The problem at this site is one of mixed chemistry. A greasy strip of strand and helix residues lies beside polar groups and a run of positive charge, so a binder has to cover the first without leaving the others badly matched. The target is the DNA/RNA-binding protein Alba-like domain-containing protein from Ditrysia, and the binder is a minibinder of 83 residues. Structures and binding effects here are all computed; none was measured.

Target sequence: MENYSKGKNVEEEIERSKIPIKDLPENFLWMQVKGGSKMTNLLSHASGILEDKAATAVVWSGSGAAISKAISCAEILKKQFLIEHQVTKLAYKMVEEFWEPKVDGLETLVVKRQIPIIHILLSVDPLPDTNQIGYQSLTGKKFWQKEQSGAPKQNQSYKSKKPFKHKKT

Starting binder sequence: SDELERRVEERIETMSPEEAQTAINIAKGIELPKTKQEKRDAVLLLLGGGDEEDARVLLEDLLERGGFESEEEIERYLEEAKQ

Folding the sequences together gives this model.
Amino acid sequence: MENYSKGKNVEEEIERSKIPIKDLPENFLWMQVKGGSKMTNLLSHASGILEDKAATAVVWSGSGAAISKAISCAEILKKQFLIEHQVTKLAYKMVEEFWEPKVDGLETLVVKRQIPIIHILLSVDPLPDTNQIGYQSLTGKKFWQKEQSGAPKQNQSYKSKKPFKHKKT
Amino acid sequence: SDELERRVEERIETMSPEEAQTAINIAKGIELPKTKQEKRDAVLLLLGGGDEEDARVLLEDLLERGGFESEEEIERYLEEAKQ
Repeated sequence: MENYSKGKNVEEEIERSKIPIKDLPENFLWMQVKGGSKMTNLLSHASGILEDKAATAVVWSGSGAAISKAISCAEILKKQFLIEHQVTKLAYKMVEEFWEPKVDGLETLVVKRQIPIIHILLSVDPLPDTNQIGYQSLTGKKFWQKEQSGAPKQNQSYKSKKPFKHKKT
Repeated sequence: SDELERRVEERIETMSPEEAQTAINIAKGIELPKTKQEKRDAVLLLLGGGDEEDARVLLEDLLERGGFESEEEIERYLEEAKQ
């Protein structure tokens, strides 16, 4: 943008009711991932909610650069608790980009664009519709589960927080 | 790093909706990558999660399911993503 410098970006705030996942469990923990969020804090919080059984479903949401972090958080939590049901949906949200003039006589420009936002539901309890787009089961026969037959079940919850202790003299 | 986060954001913004959906599906394990670009995008998304060790765990899971040919291939894509 000649004669302009980039100002702030203003992202649309997404309401809980606008998460585009069908049959979303009523009592779910909503984890809204930001670019500056620390994964260990996010995972510790979500893990605590599942361990206490305060919720049996979690939605991980992230936009722009936070998409990667939301994916990683969801995969780690899913494997840690062996969560059976997952639904992934891609949506878009509005961003307003402000461009400030470098020269007199020009006005601030607002450019509207859409950025992708991901929503990942992890549900301990069965979902009414497992044929919806983006559904994946941990034990089902999807692309990830090519060699499932005969495999031992693992029902053990993962608790990977146990500190490593060294005895020193 | 800040630079890796900028690359992730820049790539995501230039993806078509179909490319973005495919990349997310692969990173989530719903699909396996079929092309070099799909592999690059998946590696970029997973690495951009901010913790390379966690990204590698997820990439190894993809390898076990046939999404990559070898650990050497994963290393090449990781190096490419980091420049």

On the target, I67, L90, P116 and I118 formed much of the greasy strip, with Y92 at its edge. K69, K79, R113 and K141 supplied positive charge, and E75 was a lone acid among them. The starting binder laid helix 2 along the strip, with I24 on I67, L90 and I118. Its acids E13 and D61 paired with the target's R113 and K79, and its K28 paired with E75.

The first trial made two replacements together, I12M in helix 1 and G48T at helix 3. I12 had packed against the target's G64, I67 and P116, while G48 only grazed S68. The pair is predicted to weaken binding greatly, and the incumbent stayed. The model no longer settled on a placement for the binder, so there were no new contacts to read. Either replacement, or both, could be responsible.

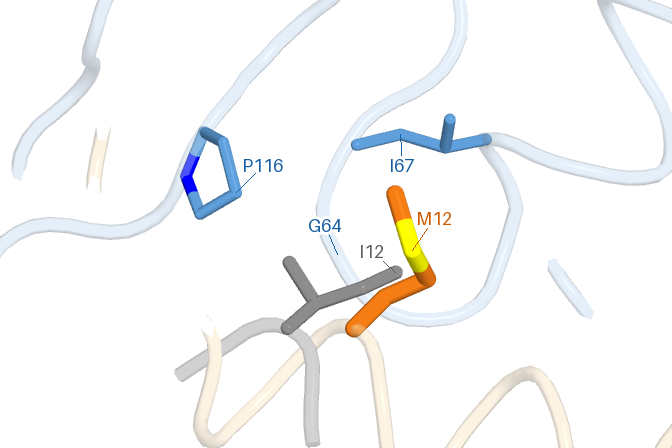
Close-up of I12M, with the old side chain in gray, the new one in orange and the target's G64, I67 and P116 in blue. Dashes in these pictures mark polar contacts in a single prediction; the text follows the consensus of the predictions, so the two can differ.

The next trial was G49S, also in helix 3. G49 had no side chain to offer and lay lightly against the target's M39, S68, K69 and S72. With serine there, binding is predicted to be far worse, and the incumbent was kept. Again the binder had no dependable placement. Serine is small, so a likely reason is that this close approach leaves little room for any side chain.

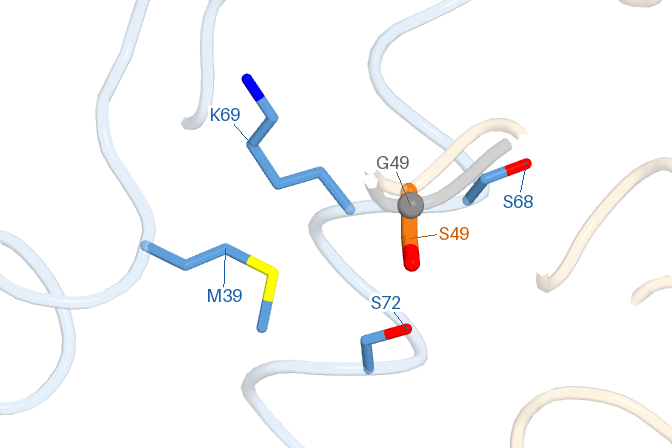
Close-up of G49S, laid onto the earlier design's pose, with the target's M39, S68, K69 and S72.

G49E tested the same glycine with a long, acidic side chain, which might have been drawn to the target's K69. It too is predicted to weaken binding by a large margin, so G49 remained. No trustworthy pose came back. The possible attraction to K69 evidently did not rescue the design, which fits the idea that space is short here.

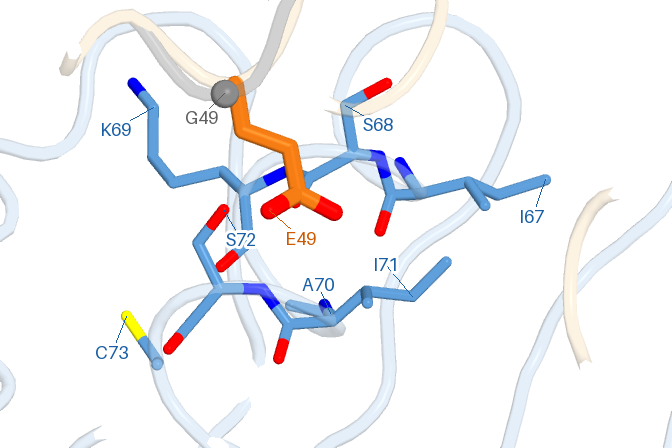
Close-up of G49E, laid onto the earlier design's pose, with the target's I67, S68, K69, A70, I71, S72 and C73.

Attention moved to helix 2 with A20L. A20 faced the greasy strip but was too short to do more than brush the target's L90 and Y92. The replacement is predicted to strengthen binding greatly, and L20 was carried forward. L20 packed on L90 and P116, and E9 gained contact with A65, while I24 lost I67 and K28 lost I71. The probable gain is the larger nonpolar side chain covering nonpolar neighbors.

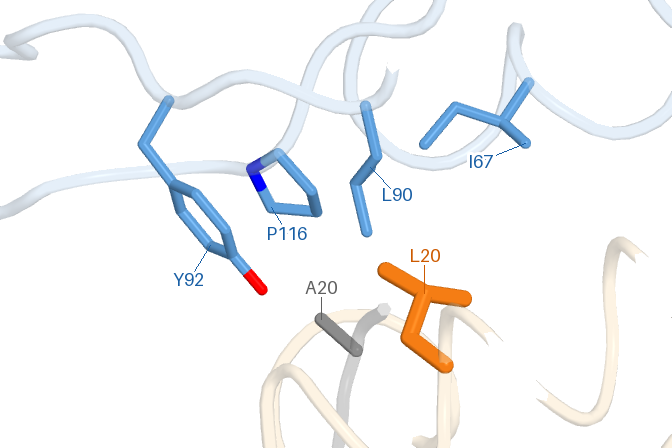
Close-up of A20L with the target's I67, L90, Y92 and P116.

R65M, in helix 4, removed a positive charge that had sat near the target's K141, like against like. One might expect relief, yet predicted binding was about unchanged, and R65 stayed. M65 made no lasting contact with the target. Perhaps the repulsion had been too weak to matter much, or its loss was offset by something the contacts do not show.

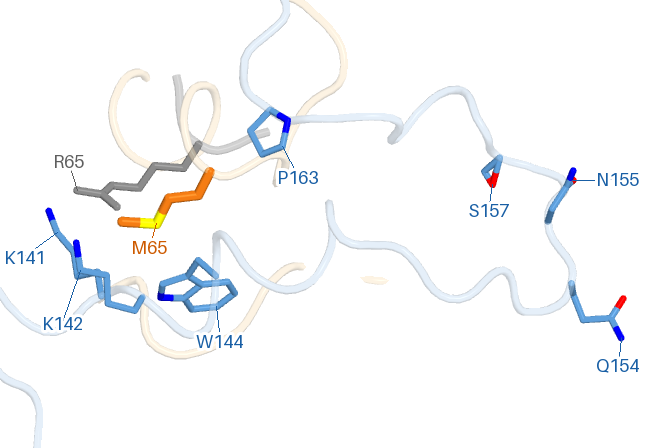
Close-up of R65M with the target's K141, K142, W144, Q154, N155, S157 and P163.

I30Q changed the loop after helix 2, where I30 had rested its nonpolar side chain on the target's Q136. This replacement is predicted to bind better, and Q30 joined the incumbent. Q30 still packed on Q136, so the listed contact was the same. What differed was polarity, and an amide side chain probably suits a polar glutamine better than isoleucine does.

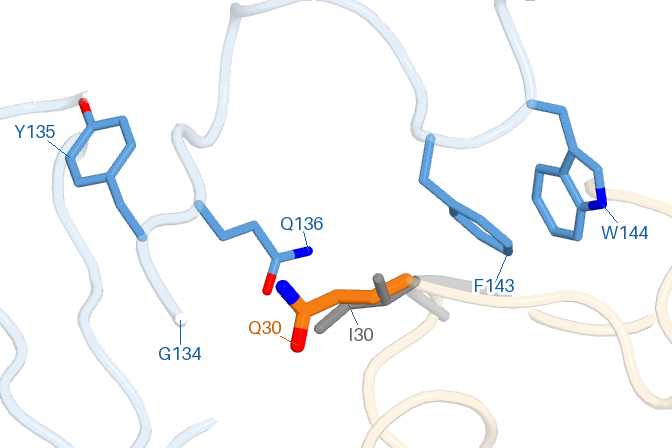
Close-up of I30Q with the target's G134, Y135, Q136, F143 and W144.

G66M put a long nonpolar side chain in a loop near the far end of the binder, where G66 had only skimmed the target's W144. Binding is predicted to be worse, and the glycine was retained. M66 found no steady partner, and the whole pose shifted. E5 gained a salt bridge with K69, I12 exchanged G64 for P116, and the backbone of L46 gained a hydrogen bond to S72. Those gains do not explain the poorer result.

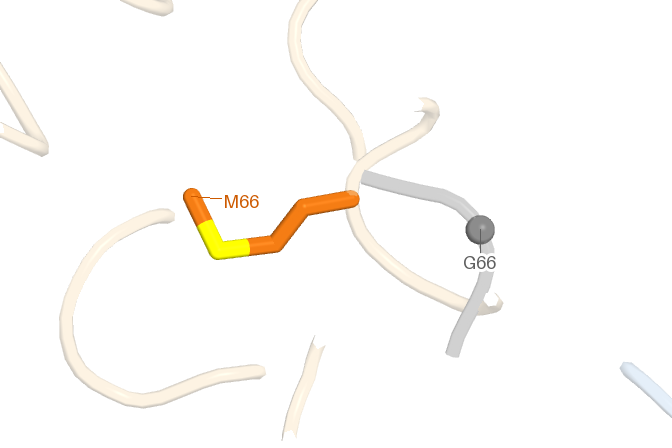
Close-up of G66M, with the old binder laid onto the new pose and no target residue close enough to be drawn.

E9Q swapped an acid in helix 1 for its neutral amide counterpart. E9 had packed on the target's A65. Predicted binding hardly moved, and E9 was kept. Q9 packed on A65 just as before. The two side chains are close in size, and A65 has no charge to answer, which probably accounts for the tie.

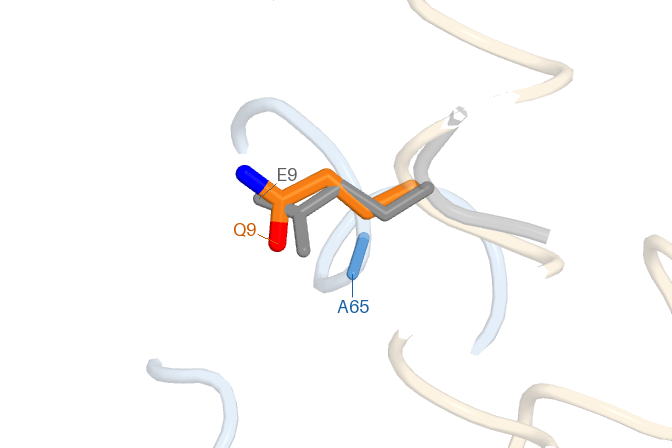
Close-up of E9Q with the target's A65.

L58V shortened a nonpolar side chain in helix 4 that had lain against the target's S72 and E75. The model saw no real difference in binding, and L58 stayed in place. V58 lost steady contact, and the pose shifted. K28 no longer packed on E75, D54 left M39, and D61 gave up its salt bridge with K79. Why so many losses cost so little is not explained by the contacts.

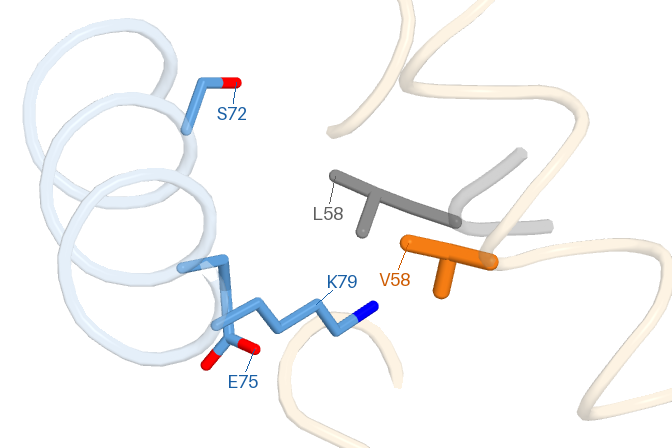
Close-up of L58V with the target's S72, E75 and K79.

P17A acted at the start of helix 2, where P17 had packed on the target's aromatic Y92. It is predicted to leave binding much as it was, and the incumbent held. A17 still packed on Y92. A small nonpolar side chain is apparently enough at this spot.

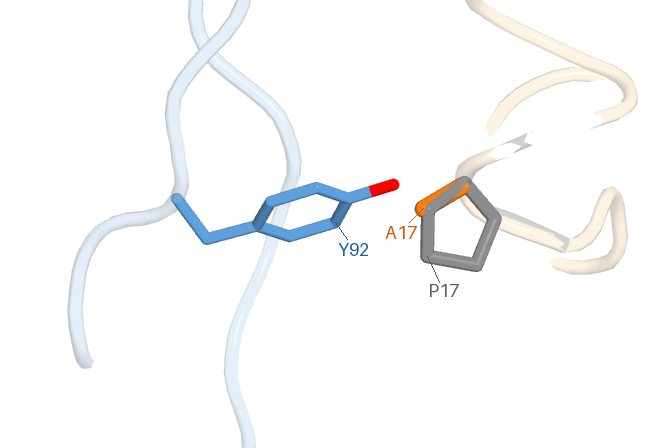
Close-up of P17A with the target's Y92.

E31S removed an acid from the loop next to Q30. E31 had only just reached the target's W144. Binding is again predicted to be about the same, and E31 was retained. S31 touched nothing steadily, and L32 and D54 let go of W144 and M39. The original contact was slight, so losing it probably mattered little.

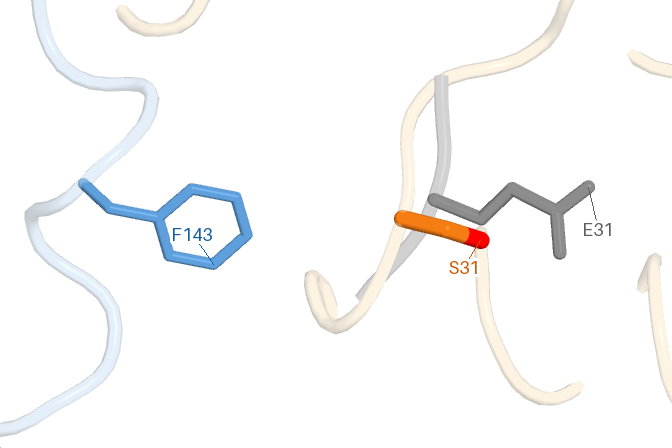
Close-up of E31S with the target's F143.

Q21G stripped the side chain from a helix 2 residue that had packed on the target's L90. This is predicted to weaken binding, and Q21 stayed. G21 barely met L90. The likely cost is the lost side chain, whose length had covered part of that leucine.

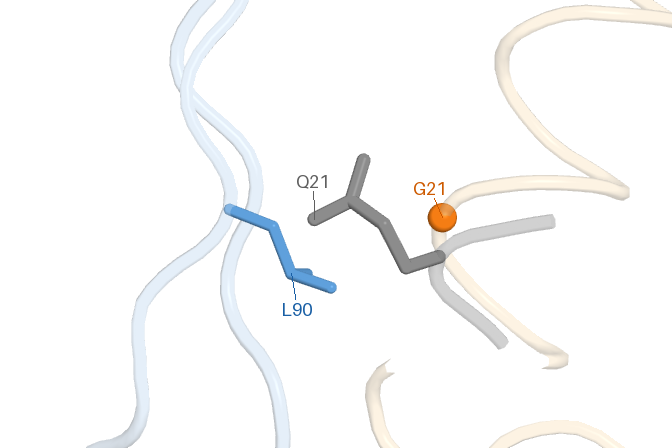
Close-up of Q21G with the target's L90.

E69Q neutralized an acid in a loop that had no steady contact with the target. Predicted binding was essentially level with the incumbent, which was left alone. Q69 was equally idle, although L32 lost its packing on W144. A residue this detached would not be expected to have much influence.

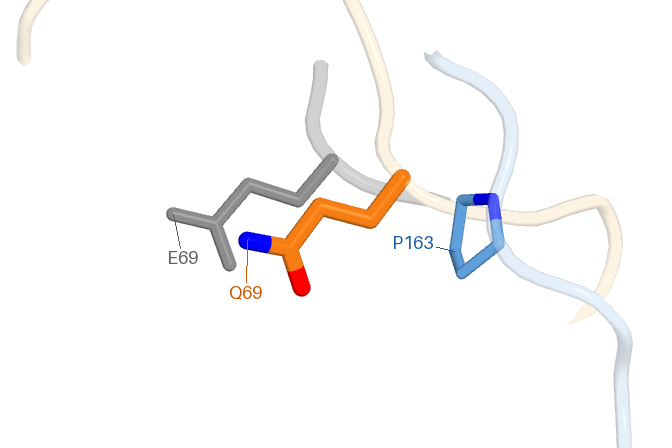
Close-up of E69Q with the target's P163.

Q21V returned to the position over L90, this time with a nonpolar but shorter side chain. Binding is predicted to be far worse, so glutamine was kept. V21 only grazed L90. The pose moved as well: P17 lost Y92 and L58 lost E75, while K28 exchanged its backbone hydrogen bond to Q136 for side-chain ones to T88 and Q136, and Q30 gained one to Q136. Valine's shorter reach may be part of the reason, as it was for glycine.

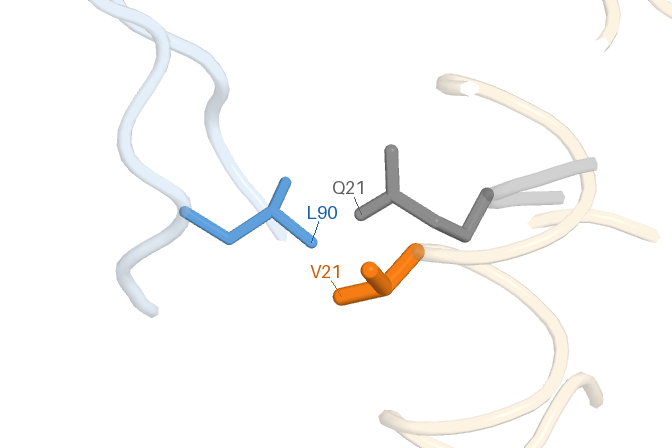
Close-up of Q21V with the target's L90.

K34Y placed an aromatic ring in the loop before helix 3, where K34 had no steady contact with the target. The replacement is predicted to bind worse, and K34 remained. Y34 found no partner either. The pose shifted, L32 came off W144, and the binder's K28 ended up near the target's K78. That pairing of like charges may have contributed.

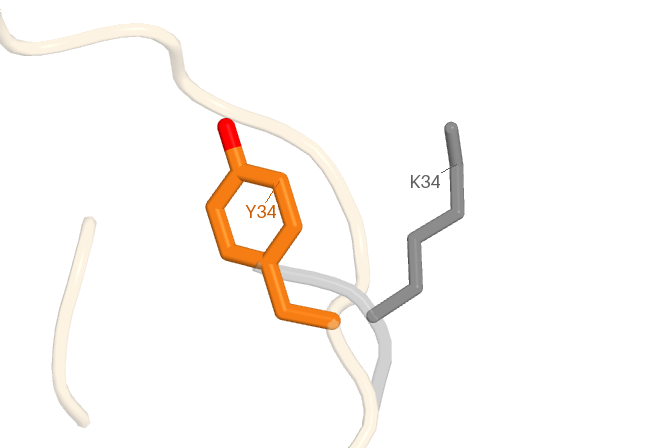
Close-up of K34Y, with the old binder laid onto the new pose and no target residue close enough to be drawn.

G66A tried the smallest possible side chain at the glycine that had skimmed W144. It is predicted to weaken binding, and G66 was kept. A66 held no steady contact, I24 lost I71, and K28 lost its packing on E75. Alanine and methionine both did worse here, so the loop may depend on glycine's freedom from a side chain.

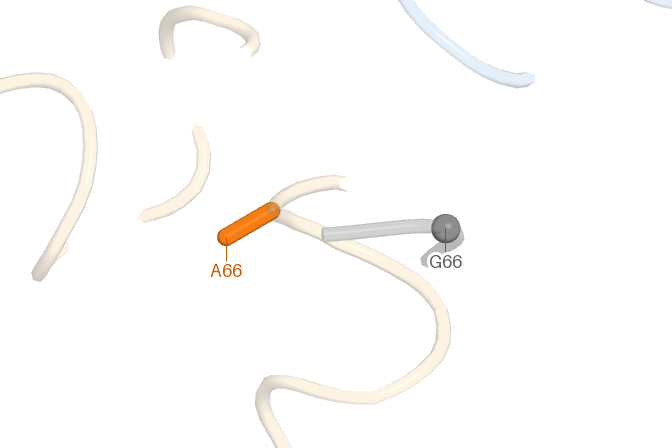
Close-up of G66A, with the old binder laid onto the new pose and no target residue close enough to be drawn.

L20Y exchanged the leucine packed on the target's L90 and P116 for a larger aromatic residue with a polar hydroxyl. Binding is predicted to be much worse, and L20 stayed. The model offered no pose it could stand behind. Alanine had been too small to fill this place, and tyrosine is probably too bulky or too polar for it.

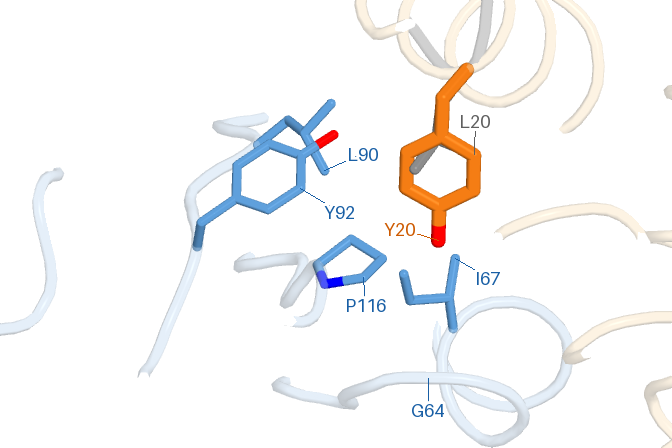
Close-up of L20Y, laid onto the earlier design's pose, with the target's G64, I67, L90, Y92 and P116.

Another trial paired I12V with K28V. I12 had packed on the target's G64 and I67. K28, in helix 2, had been busy: it packed on E75 and T88, made a salt bridge with E75 and a hydrogen bond to Q86, and its backbone bonded to Q136. Together the replacements are predicted to strengthen binding, and both were carried forward. V12 touched G64 and P116, while V28 kept only the backbone bond. Elsewhere, E5 gained a salt bridge with K69, V8 packed on A65 and S68, and I24 lost I71. The new contacts in helix 1 may have repaid the loss of K28's, but the trial cannot divide the credit.

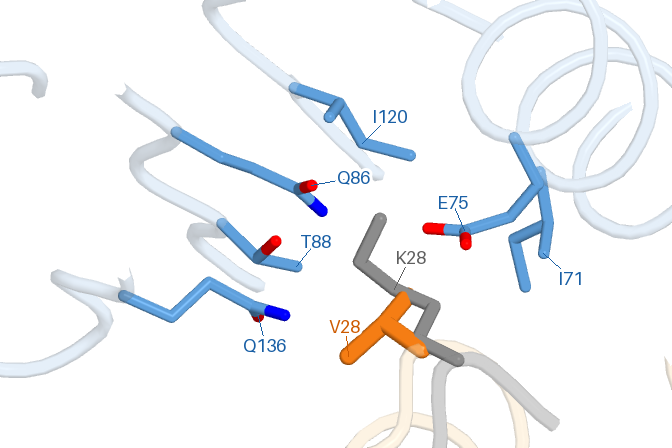
Close-up of K28V with the target's I71, E75, Q86, T88, I120 and Q136.

That last incumbent is the overall best. It carries I12V, A20L, K28V and I30Q, and is predicted to bind far better than the starting design, with a confidently modelled interface.

Final binder sequence: SDELERRVEERVETMSPEELQTAINIAVGQELPKTKQEKRDAVLLLLGGGDEEDARVLLEDLLERGGFESEEEIERYLEEAKQ

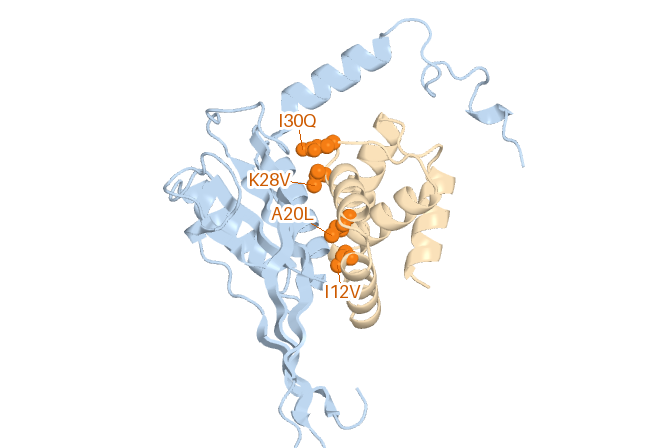
The whole final complex, with the target in pale blue, the binder in pale orange and the side chains that differ from the start as orange spheres.

For this target, the predictions favor a helix 2 that covers the greasy strip closely. Position 20 wants a mid-sized nonpolar side chain: leucine did far better than alanine or tyrosine. Position 21 wants the reach of glutamine over L90, since glycine and valine both fell short. I24 completes the strip on L90 and I118, though it was never varied. Position 30 favors a polar amide beside G134 and Q136. Around the edges, acids match the target's basic residues: E5 with K69, E13 with R113, and D61 with K79. These pairings were not tested directly, and the one at D61 was lost in L58V at little predicted cost.

Valine at 12 and 28 is favored only as a pair, and methionine at 12 was tried only alongside G48T, so neither position has a verdict of its own. Positions 9, 17, 31, 58, 65 and 69 tolerated the single replacements tried. What the predictions advise against is any side chain at G49, where the penalty was large, or at G66, where it was plainer but consistent, and tyrosine at 34.